Client: The target is an AraC family transcriptional regulator from Actinomycetes, possibly just one domain of it.

Target sequence: MRTLQRLFAEYAGISPAWMLRRLRLIEAAERVARGEEVRWAEVAAELGYSDQAHLSRDFTAAIGSTPTAYAAAQRPTGTSPLT

Starting antibody Fv, numbered sequentially along each chain: VH: EVQLLESGGGLEQPGGSLRLSCVVSGFSLFLNPSNWVRQAPGKGLEWVAIIQGFIDEKYHADSVKGRFTISRDDSKNTLFLQMNNLRAEDTAVYYCTTPVQPSEDHPTSFWGQGTLVTVSS VL: DIVMTQSPLSLPVSPGEPASISCRSTQSLLSSGDNYLDWYLQKPGQSPQLLIYLSSKRASGVPDRFSGSGSGTYFTLKISRVEAEDFGVYYCVQKLHFRRTFGQGTKLEIK

In silico complex, binder last:
């Protein structure tokens, strides 16, 4: 398992604030994957995003899809893969 | 400076296997989602697979699902594509690319130069 | 899958003239106020390079003669004055979902 210390040593210039924000977005994604409802507006406010659009852009950068598309892809019943 | 270098392409028979590698410097694969994208000769771009950064989640195109597996080695900052049960339609130049979305930290997307896979009897 | 359709597939243009390329998706790419659509240029013998992300934002180092616009299911890339280095194949791609889908490509070529 990679440590924060290794990350800072290898990638000097990554701000601690950026790293913490990225880790919190990944935690939110893991909650969605476990089937939890995530209130994205609350997450945006907690993390200091100016609005949900900004959160959605950063989530997409971290995860690879928008929060809505990610949540839809995690559902096992009746909800398609998105097309 | 960011560099991506693909390798492992070559000529193979249908049903064979190849493993592609993409060595990345100046950019963390652990921190960012990464893709394989392919281009058949004279054709357009086709997405093949994505691996997420911190989370070990992987998605593959339907055309390769069950035959190809994306992976990475974080200690070597290297992305892989294991290609099994190769078919003629897998013939293409394979690119690795990251990040999937530009940001203020990375205001562009990086691509390797590609590695050619040819599947022919 | 979200199908991306580009038009035209071939665009002959003289240097100095404007060019316009369209991209249509089978599903809206708008999410939380942004359109998850990128434009790439692939020059002959080179890897693709990012031009525009989120439908209208220029990537680092891209000249302001390139502009992107559109929303929902219809998008346009414009080049106000084509230069010699602009010839190649242009692709749109949606990134709303992890399963990226590309348009077929538009070849910008010397008239």
């Amino acid at each position: 398992m990679r440590t924060l210390q290794r990350l800072f040593a290898e990638y000097a210039g990554i701000s601690p604030a950026w790293m913490l924000r990225r880790l919190r977005l990944i935690e939110a994604a893991e909650r969605v994957a476990r089937g939890e409802e995530v209130r994205w507006a609350e997450v945006a406010a907690e993390l200091g995003y100016s609005d949900q659009a900004h959160l959605s852009r950063d989530f997409t950068a971290a995860i690879g899809s928008t929060p809505t598309a990610y949540a839809a892809a995690q559902r096992p019943t009746g909800t398609s893969p998105l097309t | 400076e960011v560099q991506l270098l693909e390798s492992g392409g070559g000529l193979e028979q249908p049903g064979g296997s190849l493993r592609l590698s993409c060595v990345v410097s100046g950019f963390s694969l652990f921190l960012n989602p990464s893709n394989w994208v392919r281009q058949a000769p004279g054709k357009g771009l086709e997405w093949v697979a994505i691996i997420q950064g911190f989370i070990d989640e992987k998605y593959h195109a339907d055309s390769v699902k069950g035959r190809f597996t994306i992976s990475r080695d974080d200690s070597k900052n290297t992305l892989f594509l294991q290609m099994n049960n190769l078919r003629a339609e897998d013939t293409a130049v394979y690119y690795c690319t990251t990040p999937v979305q530009p940001s203020e930290d990375h205001p562009t997307s990086f691509w390797g130069q590609g590695t050619l896979v040819t599947v022919s009897s | 899958d979200i199908v991306m359709t580009q038009s035209p597939l071939s665009l002959p243009v003289s240097p100095g003239e404007p060019a316009s390329i369209s991209c249509r998706s089978t599903q809206s790419l708008l999410s939380s106020g942004d359109n998850y659509l990128d434009w790439y240029l692939q020059k002959p013998g080179q890897s693709p390079q990012l031009l525009i992300y989120l439908s209208s934002k220029r990537a680092s180092g891209v000249p302001d003669r390139f502009s992107g616009s559109g929303s929902g299911t219809y998008f346009t890339l414009k080049i106000s004055r084509v230069e010699a280095e602009d010839f190649g194949v242009y692709y749109c791609v949606q990134k709303l979902h992890f399963r990226r889908t590309f348009g077929q490509g538009t070849k910008l070529e010397i008239k």

Consultant: Every structure and binding outcome here is a computed prediction, not a measurement.

Client: The first candidate is heavy-chain F30D/N32D with light-chain Y36I/H97L. The old residues meet target L7, R22 (faintly), R57/T60/T66 and A69, respectively. Is it predicted to bind more strongly or more weakly?

Consultant: Far more weakly, it seems, with no reliable pose. Losing aromatic contacts, and the hydrogen bond from light-chain Y36 to target R57's backbone, could contribute. The starting design remains the baseline.

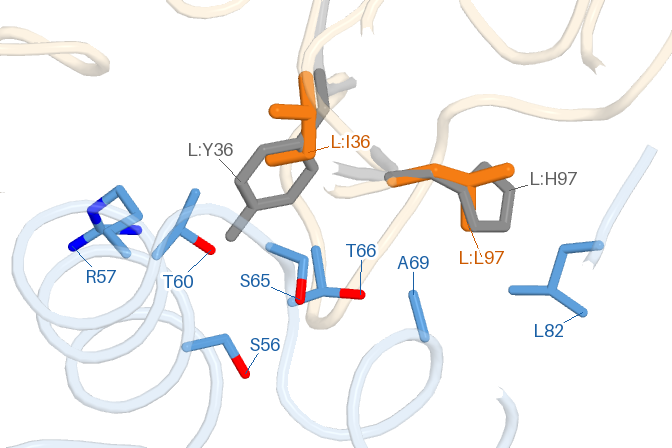
Light-chain Y36I/H97L overlaid on the baseline pose near target R57, T66 and A69, with old side chains gray, new ones orange and target residues blue. Throughout, dashed lines are the polar contacts of just the one model drawn; the text counts only contacts that most of the models share.

Client: Next is heavy-chain L31I/D105K. The leucine, in CDR-H1, rests against target L7, W18 and M19, while the aspartate has no steady partner. Which way does predicted binding move?

Consultant: Downward, and the pose is uncertain. Isoleucine branches nearer the backbone and may fit this hydrophobic patch poorly, though the charge reversal could also matter.

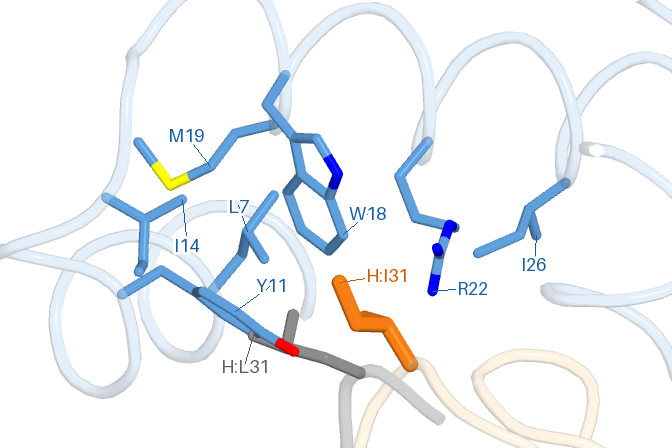
Heavy-chain L31I near target L7, W18 and M19.

Client: Take heavy-chain S28M/Q52W with light-chain S31H/D34Y. The serines touch target Y11 and, lightly, T66. The glutamine hydrogen-bonds to target I63's backbone, and the aspartate forms a salt bridge with target R57. Is predicted binding better?

Consultant: No, far worse, without a dependable pose. Bulky rings may disrupt both polar interactions, and tyrosine cannot supply aspartate's charge.

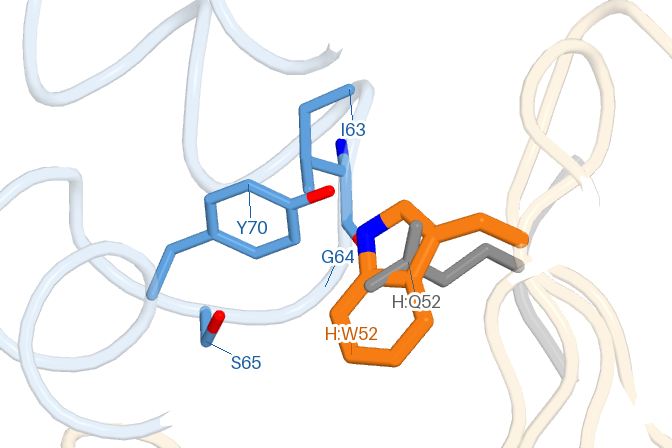
Heavy-chain Q52W near target I63, G64 and Y70.

Client: What about heavy-chain S28N with light-chain Y36N? The serine meets target Y11, while the CDR-L1 tyrosine lies against target T60 and T66 and bonds to R57's backbone. Stronger or weaker in the prediction?

Consultant: Much weaker, it seems, and no convincing pose emerges. Asparagine is probably too short to do the tyrosine's job, though neither replacement is isolated.

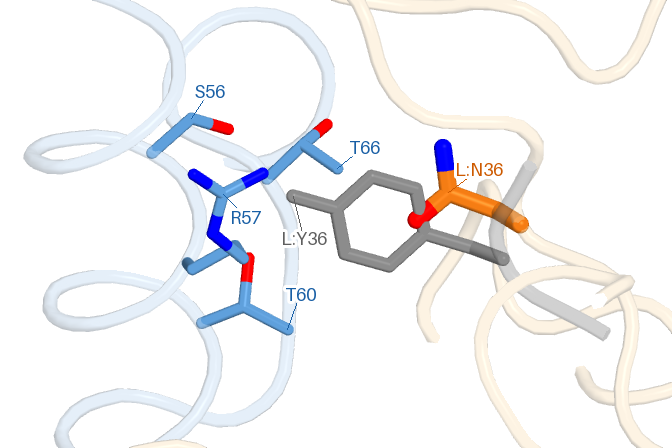
Light-chain Y36N near target R57, T60 and T66.

Client: Now heavy-chain L31F/F54Y/D105W with light-chain F98D. In order, the old residues contact target L7/W18/M19, R22/I26, nothing steadily, and S65/A73. Where does this push predicted binding?

Consultant: Sharply downward, with the pose unresolved. Putting a charge on the nonpolar contact at light-chain 98 may be costly, but any of these replacements could be responsible.

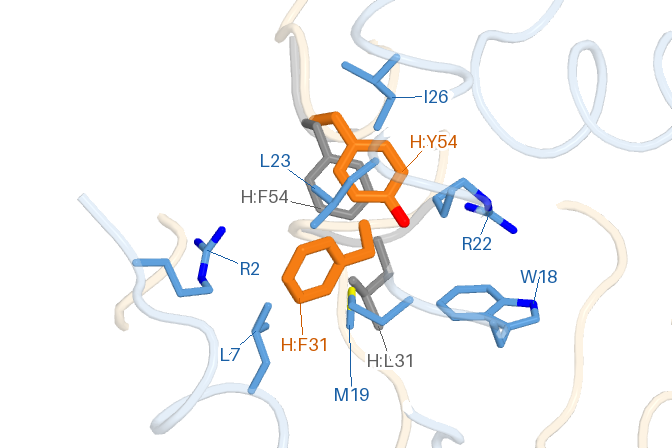
Heavy-chain L31F/F54Y overlaid on the baseline pose near target W18, R22 and I26.

Client: Is light-chain S31N/Y36R expected to bind better? The serine only brushes target T66, and the tyrosine spans target R57, T60 and T66.

Consultant: No, far worse, with no trustworthy pose. Arginine would lose the ring and bring positive charge near target R57, a plausible source of repulsion.

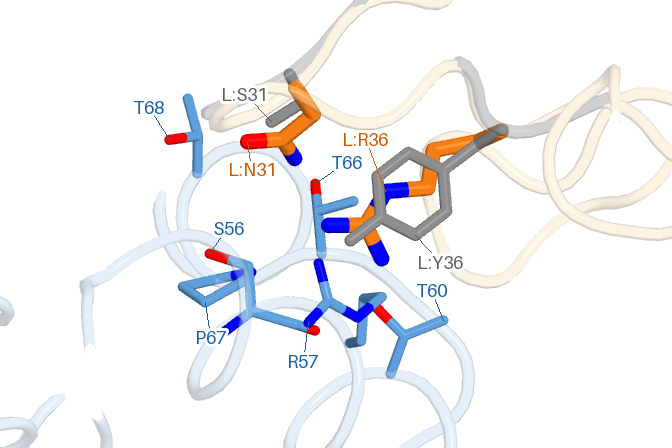
Light-chain S31N/Y36R overlaid on the baseline pose near target R57, T60 and T66.

Client: Consider heavy-chain N32Y/F54L. The asparagine grazes target R22, and the CDR-H2 phenylalanine sits against target R22 and I26. Would the modelled binding be stronger or weaker?

Consultant: Stronger, it seems, so this becomes the baseline. The tyrosine lightly touches target A61 and A62. The leucine keeps the old contacts, adds target A62 and makes a backbone hydrogen bond to T3. Heavy-chain G53 also gains a backbone bond to target A62, suggesting that the smaller neighbor lets the loop settle closer.

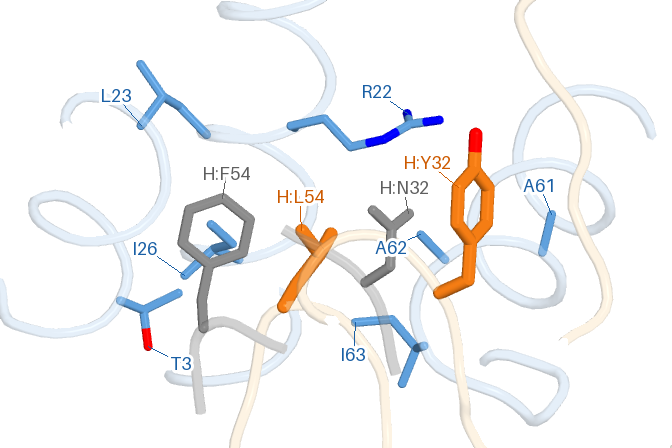
Heavy-chain N32Y/F54L near target R22, I26, A61 and A62.

Client: Next, heavy-chain S28F/G53S. The serine now hydrogen-bonds to target E10, and the glycine pairs with the backbone of target A62 and I63. Which direction does the prediction take?

Consultant: It stays about level, so the baseline stands. The phenylalanine finds no steady partner, and the new serine bonds only to target A62. Gains elsewhere, such as heavy-chain E104 against target H54, may offset the losses.

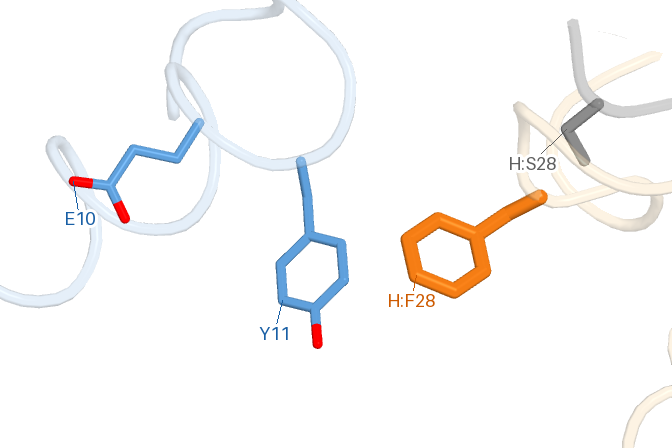
Heavy-chain S28F near target E10 and Y11.

Client: Does heavy-chain S28F/L31F improve predicted binding? The old residues engage target E10 and W18, respectively.

Consultant: Yes, it is better, and both carry forward. Heavy-chain F28 meets target L7 and Y11, while heavy-chain F31 covers target W18, M19 and R22. The rings probably fill this hydrophobic surface together. Each appeared earlier in a candidate that brought no gain, so context seems to matter.

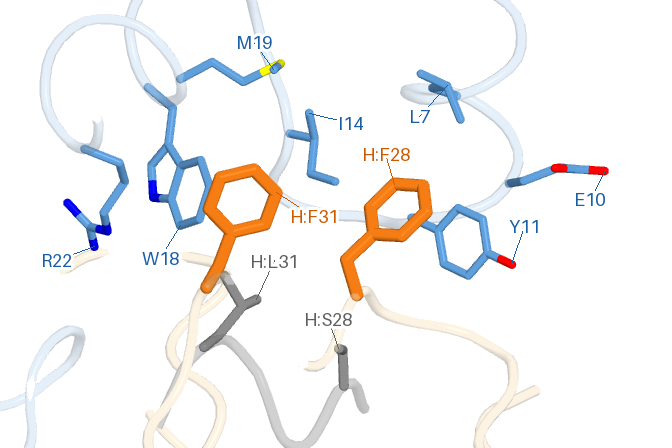
Heavy-chain S28F/L31F near target L7, Y11, W18 and M19.

Client: Then heavy-chain P33A/I55L/P99V/P107E. The first proline touches target A62, I63 and G64, and the isoleucine touches target A29, I63 and Y70. The other prolines lack steady contacts. Stronger or weaker, as modelled?

Consultant: Stronger, it seems, and all four join the baseline. Heavy-chain A33 forms backbone hydrogen bonds with target A61 and A62, plausibly helped by the amide hydrogen that proline lacks. The leucine retains target I63, the valine skims A61, and the glutamate has no steady partner. Heavy-chain Q101 also gains a bond to target D58, so credit is hard to assign.

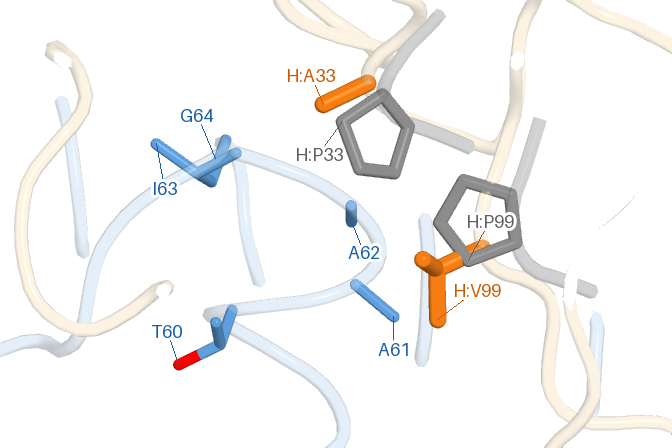
Heavy-chain P33A/P99V near target A61, A62 and I63.

Client: In CDR-L3, light-chain H97Q/F98L replaces residues touching target A69 and S65. How does predicted binding shift?

Consultant: It stays roughly put, and neither is adopted. The glutamine makes only glancing contacts, while the leucine reaches target G64, S65 and Y70. An aromatic ring seems dispensable at light-chain 98.

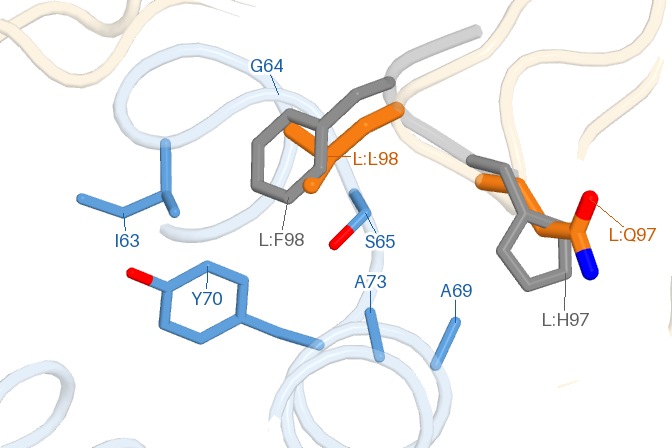
Light-chain H97Q/F98L near target G64, S65, A69 and Y70.

Client: Take heavy-chain F31L/Y32F/K58L with light-chain Y36F. The heavy-chain rings contact target W18/M19/R22 and W18/R22/A61, and the lysine has no steady partner. The light-chain tyrosine still bonds to target R57's backbone. Is binding predicted to improve?

Consultant: No, it is far worse. Light-chain F36 preserves the packing but loses that hydrogen bond, which suggests the hydroxyl matters. However, heavy-chain L31 also trades its packing partners for target F8, and heavy-chain F32 loses target A61.

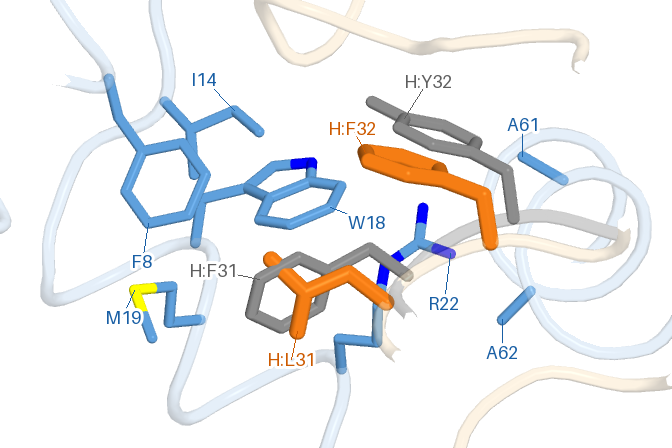
Heavy-chain F31L/Y32F near target F8, W18, R22 and A61.

Client: Now heavy-chain A33E with light-chain S31N/Y36Q/R100K. The alanine bonds to target A61 and A62, and the serine touches T66. The tyrosine and arginine bond to the backbone of target R57 and G64. Is the expected binding stronger or weaker?

Consultant: Far weaker, it seems, without a credible pose. Glutamate may crowd the close backbone pairing, and glutamine and lysine may not reproduce the light-chain hydrogen bonds.

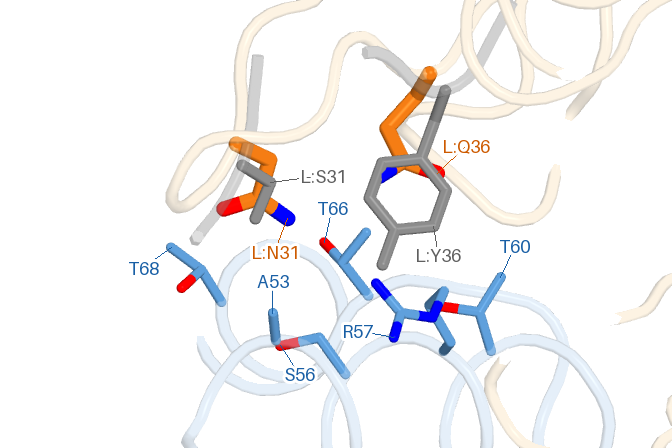
Light-chain S31N/Y36Q overlaid on the baseline pose near target R57, T60 and T66.

Client: What about heavy-chain I50P/L55Y with light-chain L96S/R99I? The isoleucine grazes target G64, the leucines meet target I63 and T66, and the arginine has no steady contact. Which way does the prediction go?

Consultant: Essentially nowhere, so the baseline stays. The tyrosine just brushes target I26, and the new proline and isoleucine make no steady contact. Light-chain S96 keeps the backbone bond to target T66, which may matter more than the side chain there.

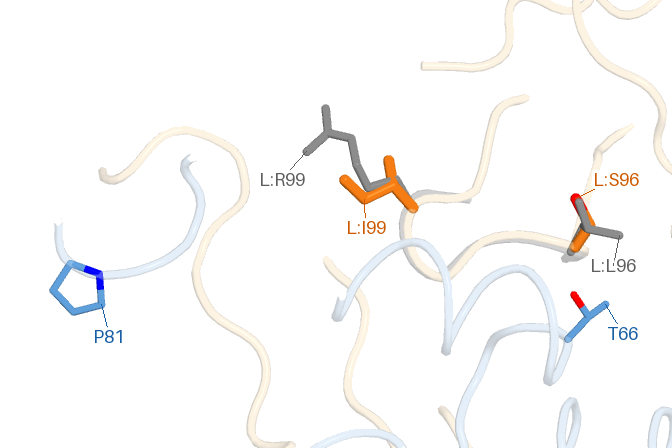
Light-chain L96S/R99I near target T66 and P81.

Client: Next is heavy-chain F30I/E57K with light-chain K95R/F98L. The phenylalanines contact target L23 and S65. The glutamate lightly touches target Q74, and the lysine skims target T60, G64 and S65. Is modelled binding better?

Consultant: Yes, better, and all four carry forward. Heavy-chain I30 and F31 now meet target Y11, heavy-chain Q52 bonds to target I63 and Y70, and light-chain L98 lies against target G64, S65 and Y70. The new charged residues make only faint contacts. F98L brought no gain when paired with H97Q, so the benefit may come from the other replacements or the combination.

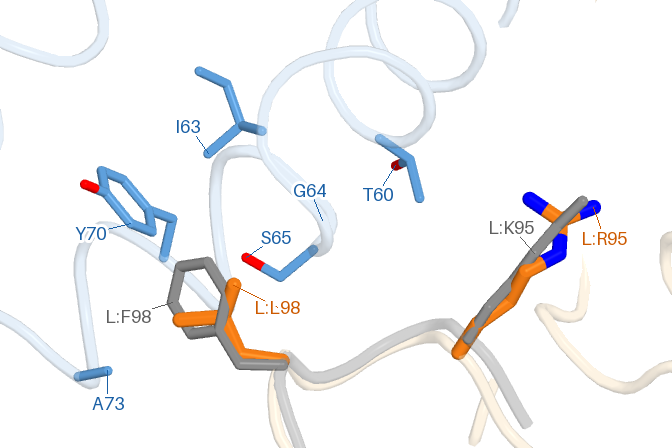
Light-chain K95R/F98L near target T60, G64, S65 and Y70.

Client: Consider heavy-chain F31E/A33K/G53S/L54E. The phenylalanine covers target Y11, I14, W18 and M19, and the leucine touches I26. The alanine and glycine both pair with target A62's backbone. Stronger or weaker in the prediction?

Consultant: Far weaker, it seems, with no settled pose. Charges on hydrophobic patches and a long lysine at the backbone pairing are likely culprits. G53S was tolerated earlier, making it less suspect.

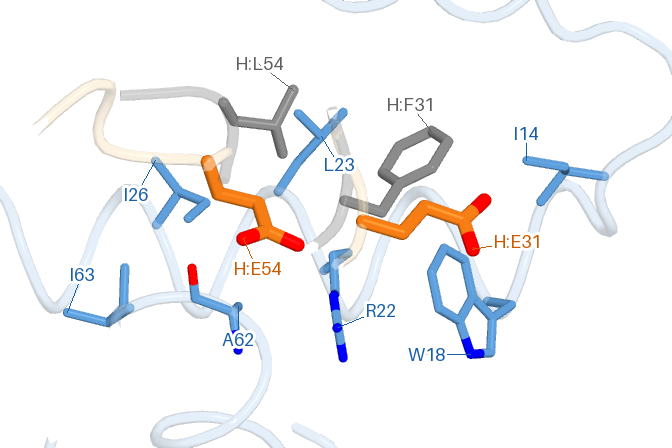
Heavy-chain F31E/L54E overlaid on the baseline pose near target I14, W18 and I26.

Client: Then heavy-chain Y32V with light-chain L98I. The tyrosine rests against target R22 and A61, and the leucine against target G64, S65 and Y70. Where does predicted binding head?

Consultant: Steeply downward. The valine only grazes its neighbors, the isoleucine retains just target G64, and heavy-chain Q101 loses its bond to target R22. These side chains, branched near the backbone, probably lack the reach or shape required.

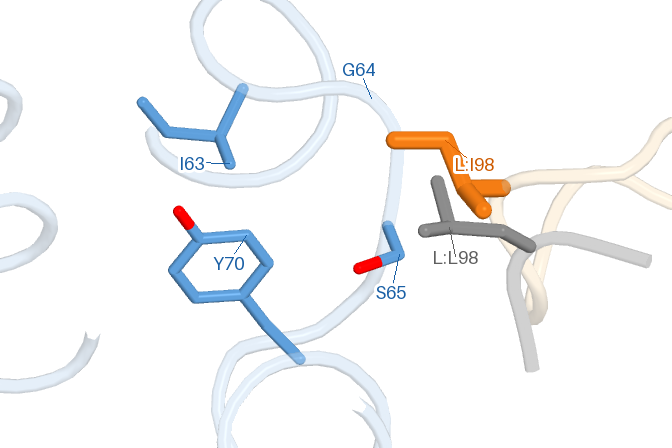
Light-chain L98I near target G64, S65 and Y70.

Client: Take heavy-chain L55I/K57V/Q101L with light-chain H97Q. The leucine contacts target I26 and E30, and the CDR-H3 glutamine hydrogen-bonds to target R22 and D58. The lysine and histidine touch the target only lightly. Is binding expected to be better?

Consultant: No, worse. Heavy-chain L101 sits against target R57, D58 and A61, but its side chain cannot make those hydrogen bonds, which may explain the decline. Heavy-chain I55 also loses target E30, and the valine has no steady contact.

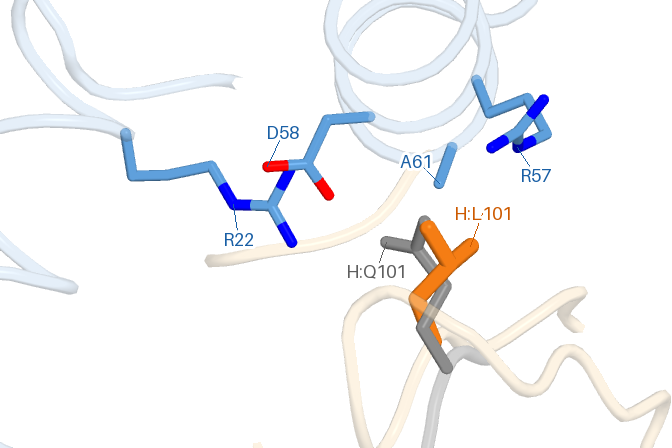
Heavy-chain Q101L near target R22, R57, D58 and A61.

Client: Which design comes out best overall?

Consultant: The baseline carrying heavy-chain S28F/F30I/L31F/N32Y/P33A/F54L/I55L/E57K/P99V/P107E and light-chain K95R/F98L. It is predicted to bind far better than the start, with a confidently modelled interface.

Its sequence is: VH: EVQLLESGGGLEQPGGSLRLSCVVSGFFLIFYASNWVRQAPGKGLEWVAIIQGLLDKKYHADSVKGRFTISRDDSKNTLFLQMNNLRAEDTAVYYCTTVVQPSEDHETSFWGQGTLVTVSS VL: DIVMTQSPLSLPVSPGEPASISCRSTQSLLSSGDNYLDWYLQKPGQSPQLLIYLSSKRASGVPDRFSGSGSGTYFTLKISRVEAEDFGVYYCVQRLHLRRTFGQGTKLEIK

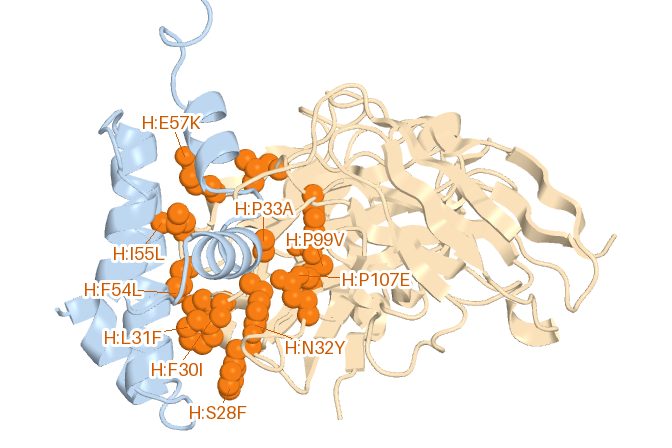
The final complex, with the target pale blue, the binder pale orange and side chains that differ from the start as orange spheres.

Client: So what does this target want from a binder?

Consultant: The predictions favor aromatic rings at heavy-chain 28 and 31 over target Y11, I14, W18 and M19, and tyrosine at heavy-chain 32 against target R22 and A61. Leucines suit heavy-chain 54, against target I26, and light-chain 98, against target G64, S65 and Y70. Small residues at heavy-chain 33 and 53 appear to allow backbone pairing with target A61 and A62.

They also favor keeping the polar anchors: heavy-chain Q52 to target I63 and Y70, heavy-chain Q101 to target R22 and D58, light-chain D34 and Y36 to target R57, and light-chain R100 to target G64. Every candidate replacing light-chain Y36 is predicted to be far worse, although each carries other replacements too.

The predictions argue against charges on the hydrophobic patches, long charged side chains at heavy-chain 33, and trading hydrogen-bonding groups for nonpolar bulk.